The target was a terminase from Betaproteobacteria, possibly just one domain of the protein.

Target sequence: MSRPHSPARAHFERATAEHRAATTTPADRVNANAYELMLLKLAEDKRGLSSIQSIERRAEAKRALLPSYAPWVAGALANESGVQDDVLITVMVWSIDTGDLDTALNIAAYAIEHKLVMPDQYKRQTGCLIAEEVAEFALKAAEITPEITSKLWIVNDLTANEDMPDEVRAKLLKAIGYGLAGGESIDDKRAALDHLKRALALHEKVGVKKDIEKLEREIKNLADDAGAAGAGG

Starting binder, a 74-residue minibinder: SASASALSAYDRDRDPDEIARDLRRLARRSDDADSLEAVEERMHDALASIGMSSESRRAIAQALLEVRRRRRQQ

All the structures and binding effects described here were computed, and none was measured.

The first step combined L47V in the binder's second helix with R69L and R72S in its third, and gave a poorer predicted binder. Neither the start nor the variant could be placed reliably on the target, so there were no contacts to explain the difference. The start remained the baseline.

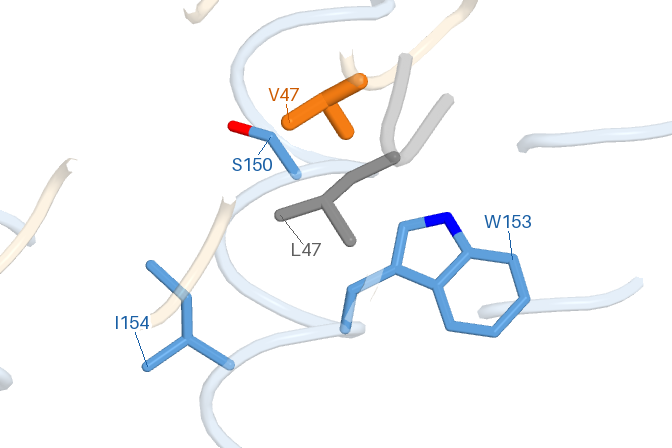
L47V beside target Ser150, Trp153 and Ile154, with the old side chain in gray, the new one in orange and the target's residues in blue. Dashes in these pictures mark polar contacts in a single prediction; the text goes by what most predictions agree on, which may be fewer bonds.

Next came S49I in a loop, with R58M and R68Y in helix 3, which together were predicted to impair binding. Trading polar side chains for hydrophobic ones still left the binding mode uncertain, and the swaps were dropped.

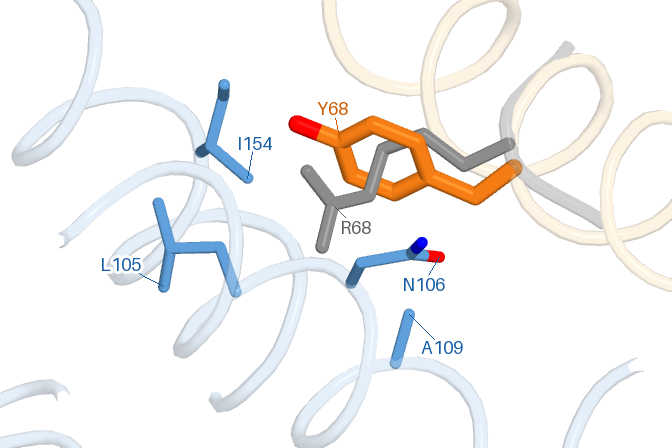
R68Y near target Leu105, Asn106, Ala109 and Ile154, with the old binder laid onto the new pose.

R24Q in helix 1, H44Q in helix 2 and I50P in the following loop made a far better predicted binder. The design now had a well-defined position on the target. Binder Gln44 lay at the edge of target Asp102 and Lys151, Pro50 brushed target Ser185 and Asp188, and Gln24 made no lasting contact. Such light touches hardly explained the gain. Proline may have stiffened the loop in a useful shape, but no swap was tested alone. All three entered the baseline.

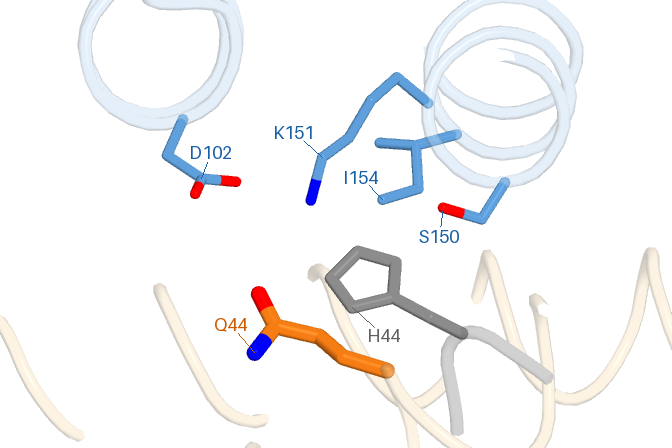
H44Q with target Asp102, Ser150, Lys151 and Ile154.

Q73R, at the end of helix 3, was predicted to improve binding. The glutamine had only grazed target Glu80, whereas the arginine formed salt bridges with both Glu80 and Glu113. A long, positively charged side chain apparently suited this acidic patch, and Arg73 was kept.

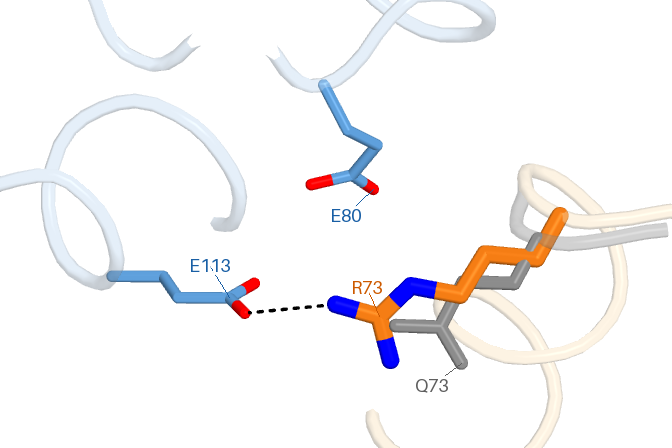
Q73R with target Glu80 and Glu113.

A much poorer predicted binder came from R58Y, L64A and R72N, all in helix 3. In the baseline, Arg58 had rested against target Trp153, Leu64 against Ile154, and Arg72 against Leu77 while pairing with Glu80 and Glu113. The variant could no longer be placed with confidence. Tyrosine removed a positive charge from near target Arg198, but alanine offered less hydrophobic surface and asparagine could form no salt bridges. Any of the swaps could have been responsible, and none was retained.

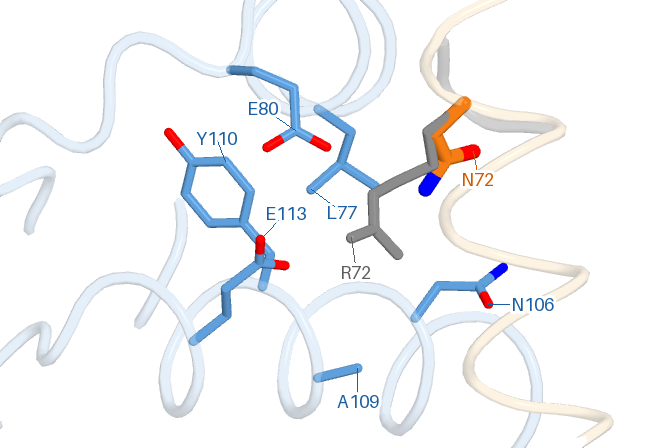
R72N near target Leu77, Glu80, Tyr110 and Glu113, with the variant laid onto the earlier design's pose.

The single swap Q62R, midway along helix 3, gave a better predicted binder. Gln62 had scarcely reached target Asp157, while Arg62 lay against it and formed a salt bridge. As at position 73, the likely benefit was turning a marginal polar contact into a charge pair. This became the baseline.

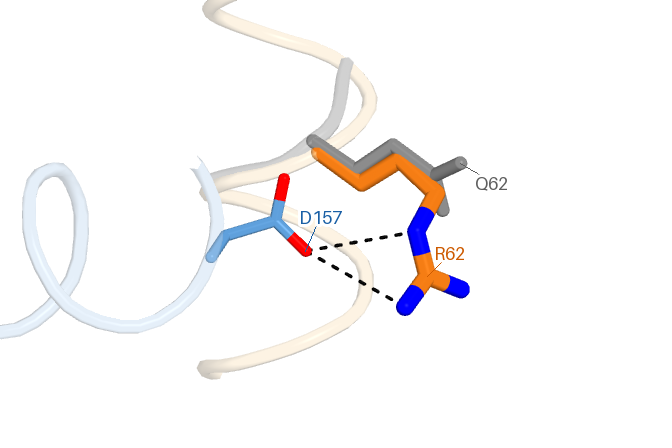
Q62R with target Asp157.

A20L in helix 1 was predicted to impair binding. Neither side chain held a contact with the target, so the effect was presumably indirect. Binder Arg68 gained a hydrogen bond to target Asn106, but Ala61 lost its packing with Trp153, Arg62 its packing with Asp157, and Arg73 its salt bridge to Glu113. The bulkier leucine may have nudged the binder's helices. Ala20 stayed.

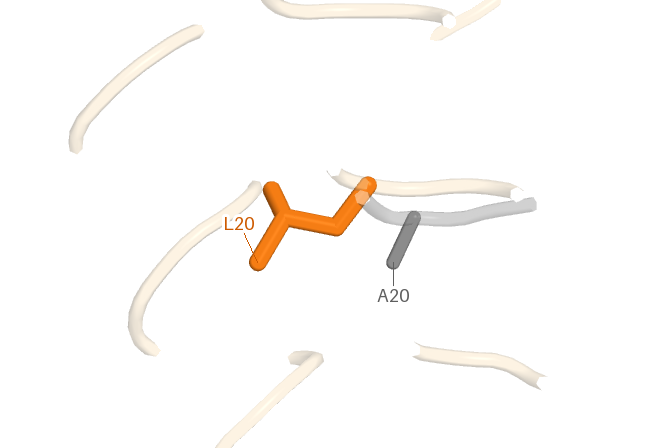
A20L, with no target residue close enough to be drawn.

With A48G in helix 2, S56V in helix 3 and Q74V at the C-terminus, the design was a far poorer predicted binder. Binder Ala48 had sat against target Pro146, and glycine only skimmed Pro146 and Ser150. Positions 56 and 74 had no stable target contact before or after. New hydrogen bonds from binder Gln44 to Lys151 and from Arg68 to Asn106 did not compensate, and the swaps were discarded.

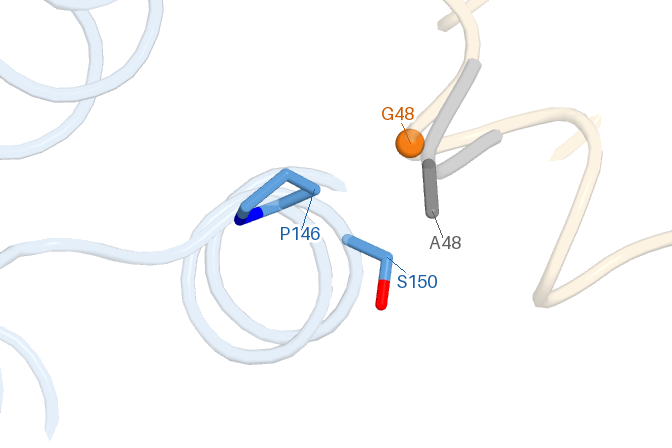
A48G with target Pro146 and Ser150.

S54D, E66D and R68M, all in helix 3, were predicted to impair binding severely. Position 54 lost its faint contact with target Trp153, Ala191 and His195, and position 66 stayed off the interface. Met68 leaned on target Asp102 and Lys151, removing the like-charge encounter between Arg68 and Lys151. However, the whole binder shifted. Its Gln44 now met Glu147 and Ser150, its Glu40 approached the similarly charged Asp102, Leu47 left Ile154, and both Gly51 and Arg57 let go of Asp188. Those losses probably outweighed any local relief, so the baseline stood.

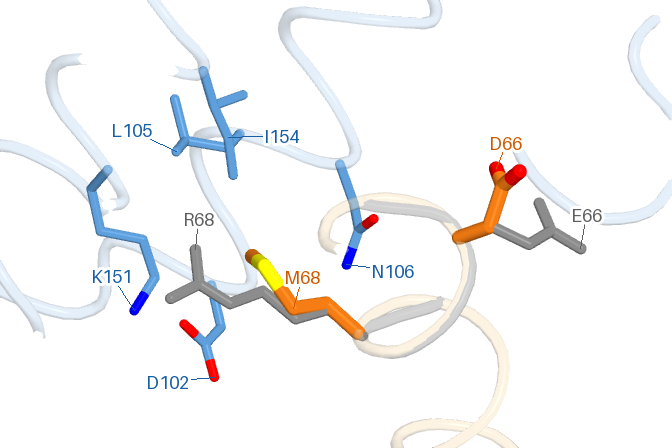
R68M and E66D near target Asp102, Leu105, Asn106 and Lys151, with the old binder laid onto the new pose.

R69H alone produced a much poorer predicted binder. Arg69 in helix 3 had lain against target Glu113, and with histidine there was no longer a dependable binding mode. Histidine is shorter and mostly uncharged, so it plausibly lacked both the reach and the charge for this acidic site. Arginine was retained.

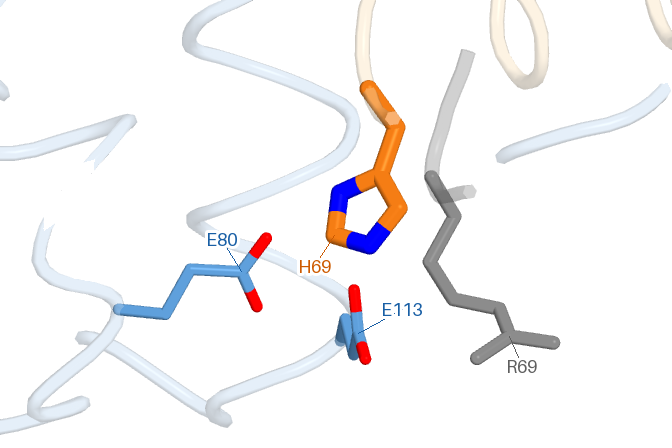
R69H with target Glu80 and Glu113.

The step combining L47M and A48G in helix 2 with M52I in the loop was also predicted to impair binding greatly. Binder Leu47 had nestled among target Ser150, Trp153 and Ile154, Ala48 had met Pro146, and Met52 had lightly touched Asp188. The variant's placement was uncertain. A more flexible methionine beside a glycine may have loosened this part of the helix, though the contributions could not be separated. All were dropped.

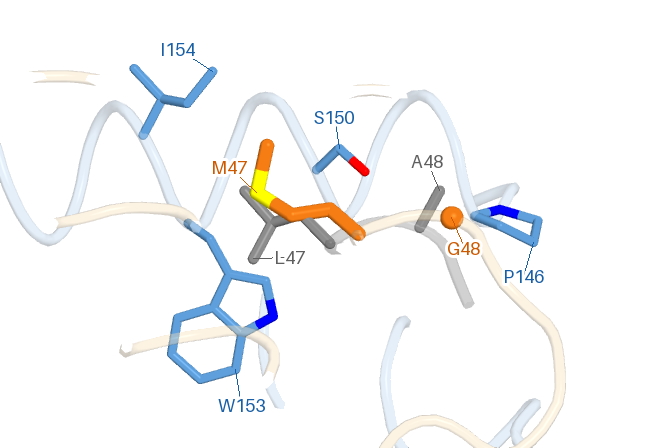
L47M and A48G with target Pro146, Ser150, Trp153 and Ile154.

On its own, A48G gave a far poorer predicted binder. The snug contact with target Pro146 again faded to a light touch on Pro146 and Ser150, and moving binder Arg58 away from target Arg198 did not rescue it. Alanine's methyl group probably both filled a small space and stabilized the helix. This swap could by itself have accounted for the earlier setbacks that included it, and Ala48 was kept.

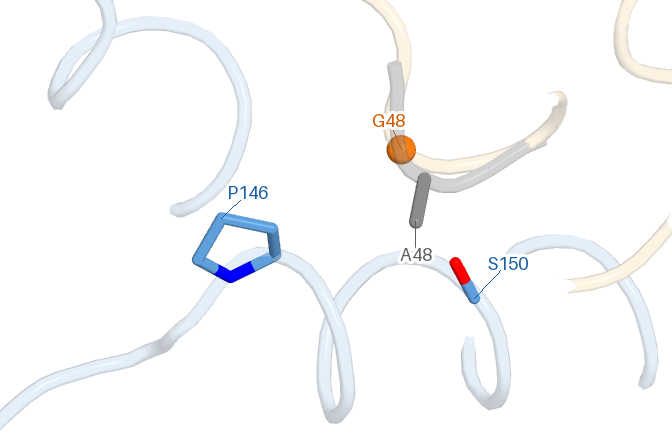
A48G as a single swap, with target Pro146 and Ser150.

R62Y was predicted to weaken binding sharply. The arginine had packed and paired with target Asp157, while the tyrosine variant found no reliable position. Lost charge was probably only part of the reason, since neutral glutamine had allowed a defined complex earlier. The rigid ring may also have fitted badly. Arg62 stayed.

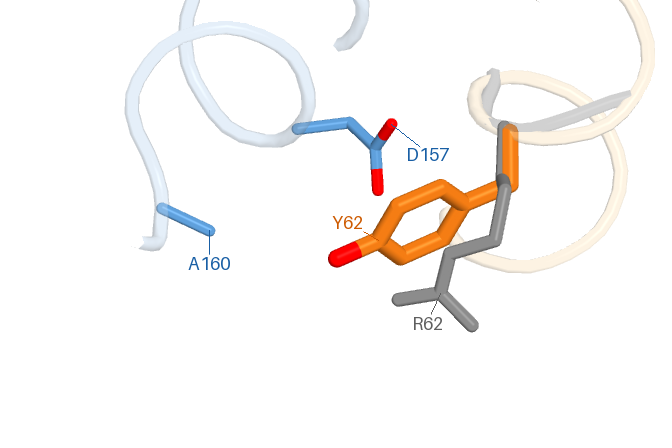
R62Y near target Asp157 and Ala160, with the variant laid onto the earlier design's pose.

Together, A20L, A48G and S54D made a much poorer predicted binder. Leu20 remained off the interface, and Gly48 exchanged packing with target Pro146 for a backbone hydrogen bond to Ser150. Asp54 pressed against Trp153 but sat near the negatively charged Asp194. Binder Gln44 gained a hydrogen bond to Lys151 and Arg69 a salt bridge to Glu113, while Ala61 and Arg62 lost packing with Trp153 and Asp157, respectively. Since A20L and A48G had each been unfavorable alone, the aspartate's share was unclear. The baseline was unchanged.

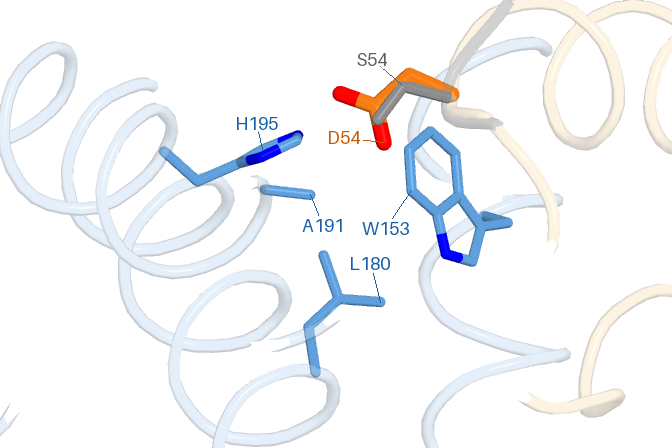
S54D with target Trp153, Leu180, Ala191 and His195.

Predicted binding was also greatly impaired by S54R. The small serine at the start of helix 3 had just grazed target Trp153, Ala191 and His195, and with arginine the complex became uncertain. The long side chain may have been crowded there, or repelled by target Arg190 and Arg198. Ser54 remained.

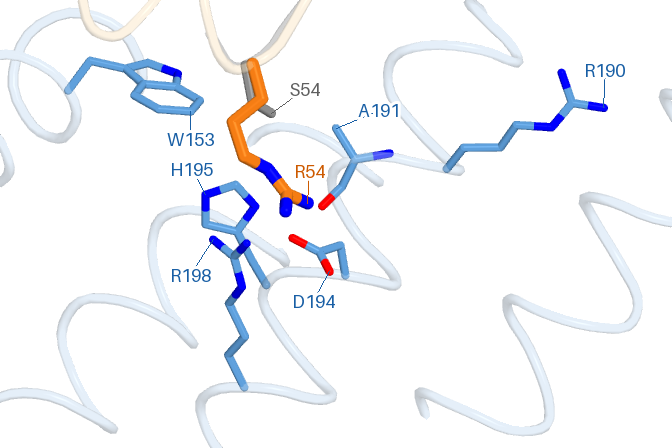
S54R near target Trp153, Arg190, His195 and Arg198, with the variant laid onto the earlier design's pose.

D15E in helix 1, with L64V and R68M in helix 3, yielded a better predicted binder. Position 15 made no steady target contact either way, and Val64 preserved leucine's contact with target Ile154. Met68 removed the positive charge near Lys151 and settled against Leu105 and Asn106. Binder Gln44 gained a hydrogen bond to Lys151, and both Gln44 and Ala61 gained packing with Ile154, although Arg62 lost its packing with Asp157. Replacing repulsion with hydrophobic contact was a plausible explanation, but R68M was never isolated and had fared badly with other partners. All three swaps were carried forward.

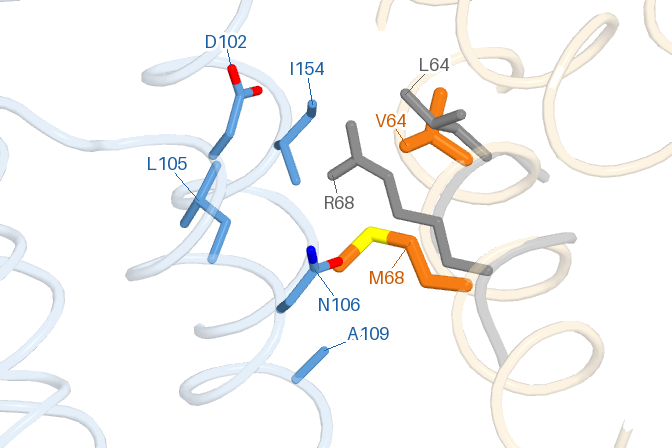
R68M and L64V with target Asp102, Leu105, Asn106, Ala109 and Ile154.

S54G, A61V and R72W in helix 3 were predicted to impair binding heavily. Gly54 lost serine's light contacts, while Val61 added target Asp157 to its neighbors Trp153 and Ile154. Trp72 lay against Leu77, Ala109 and Tyr110 but gave up arginine's salt bridges to Glu80 and Glu113. Binder Gly51 and Arg57 also lost their hold on Asp188, and Arg58 left Trp153. Extra hydrophobic bulk apparently could not make up for these losses, and the swaps were set aside.

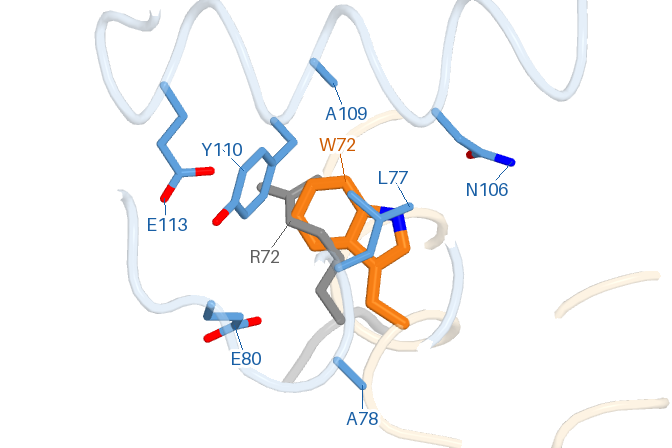
R72W with target Leu77, Glu80, Ala109, Tyr110 and Glu113.

R58I left predicted binding essentially unchanged. Isoleucine rested against target Trp153 as arginine had, suggesting that this position supplied nonpolar contact more than charge. With no clear gain, Arg58 stayed.

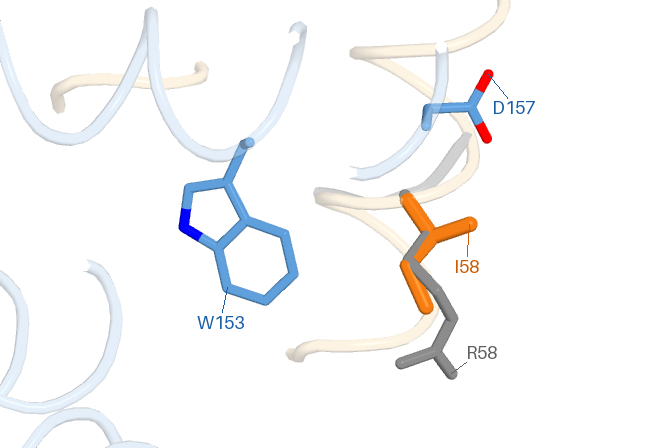
R58I with target Trp153 and Asp157.

The best design overall carried D15E, R24Q, H44Q, I50P, Q62R, L64V, R68M and Q73R. It was a far better predicted binder than the start, with a confidently modelled interface.

Final sequence: SASASALSAYDRDREPDEIARDLQRLARRSDDADSLEAVEERMQDALASPGMSSESRRAIARAVLEVMRRRRRQ

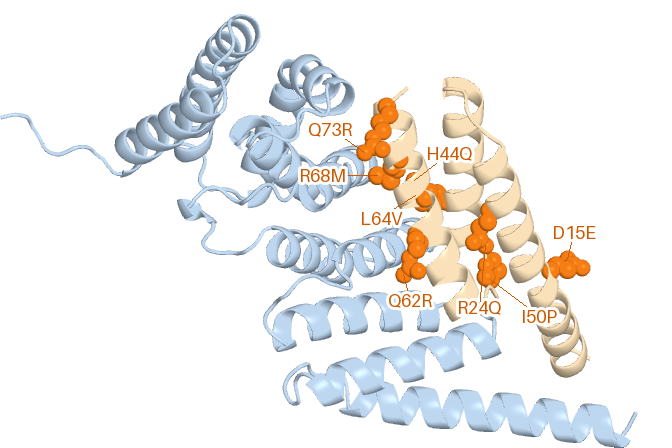
The whole final complex, with the target in pale blue, the binder in pale orange and the side chains that differ from the start as orange spheres.

For this target, the predictions favored a hydrophobic center bordered by complementary charges. Binder Leu47, Ala61, Val64 and Leu65, helped by the aliphatic parts of Arg57 and Arg58, covered target Trp153, Ile154 and Leu158. Ala48 supplied a methyl group against Pro146, Met68 offered an uncharged surface to Leu105 and Asn106, and Gln44 hydrogen-bonded to Lys151. Arginines suited the acidic border: binder positions 69, 72 and 73 at target Glu80 and Glu113, position 62 at Asp157, and position 57 at Asp188, which also bonded to the Gly51 backbone.

The clearest things to avoid, each unfavorable on its own in the predictions, were glycine at binder position 48, arginine at 54, tyrosine at 62, histidine at 69 and leucine at 20. Designs that removed Arg72 or lost the grip on target Asp188 were also poorer predicted binders, though always with several swaps made at once.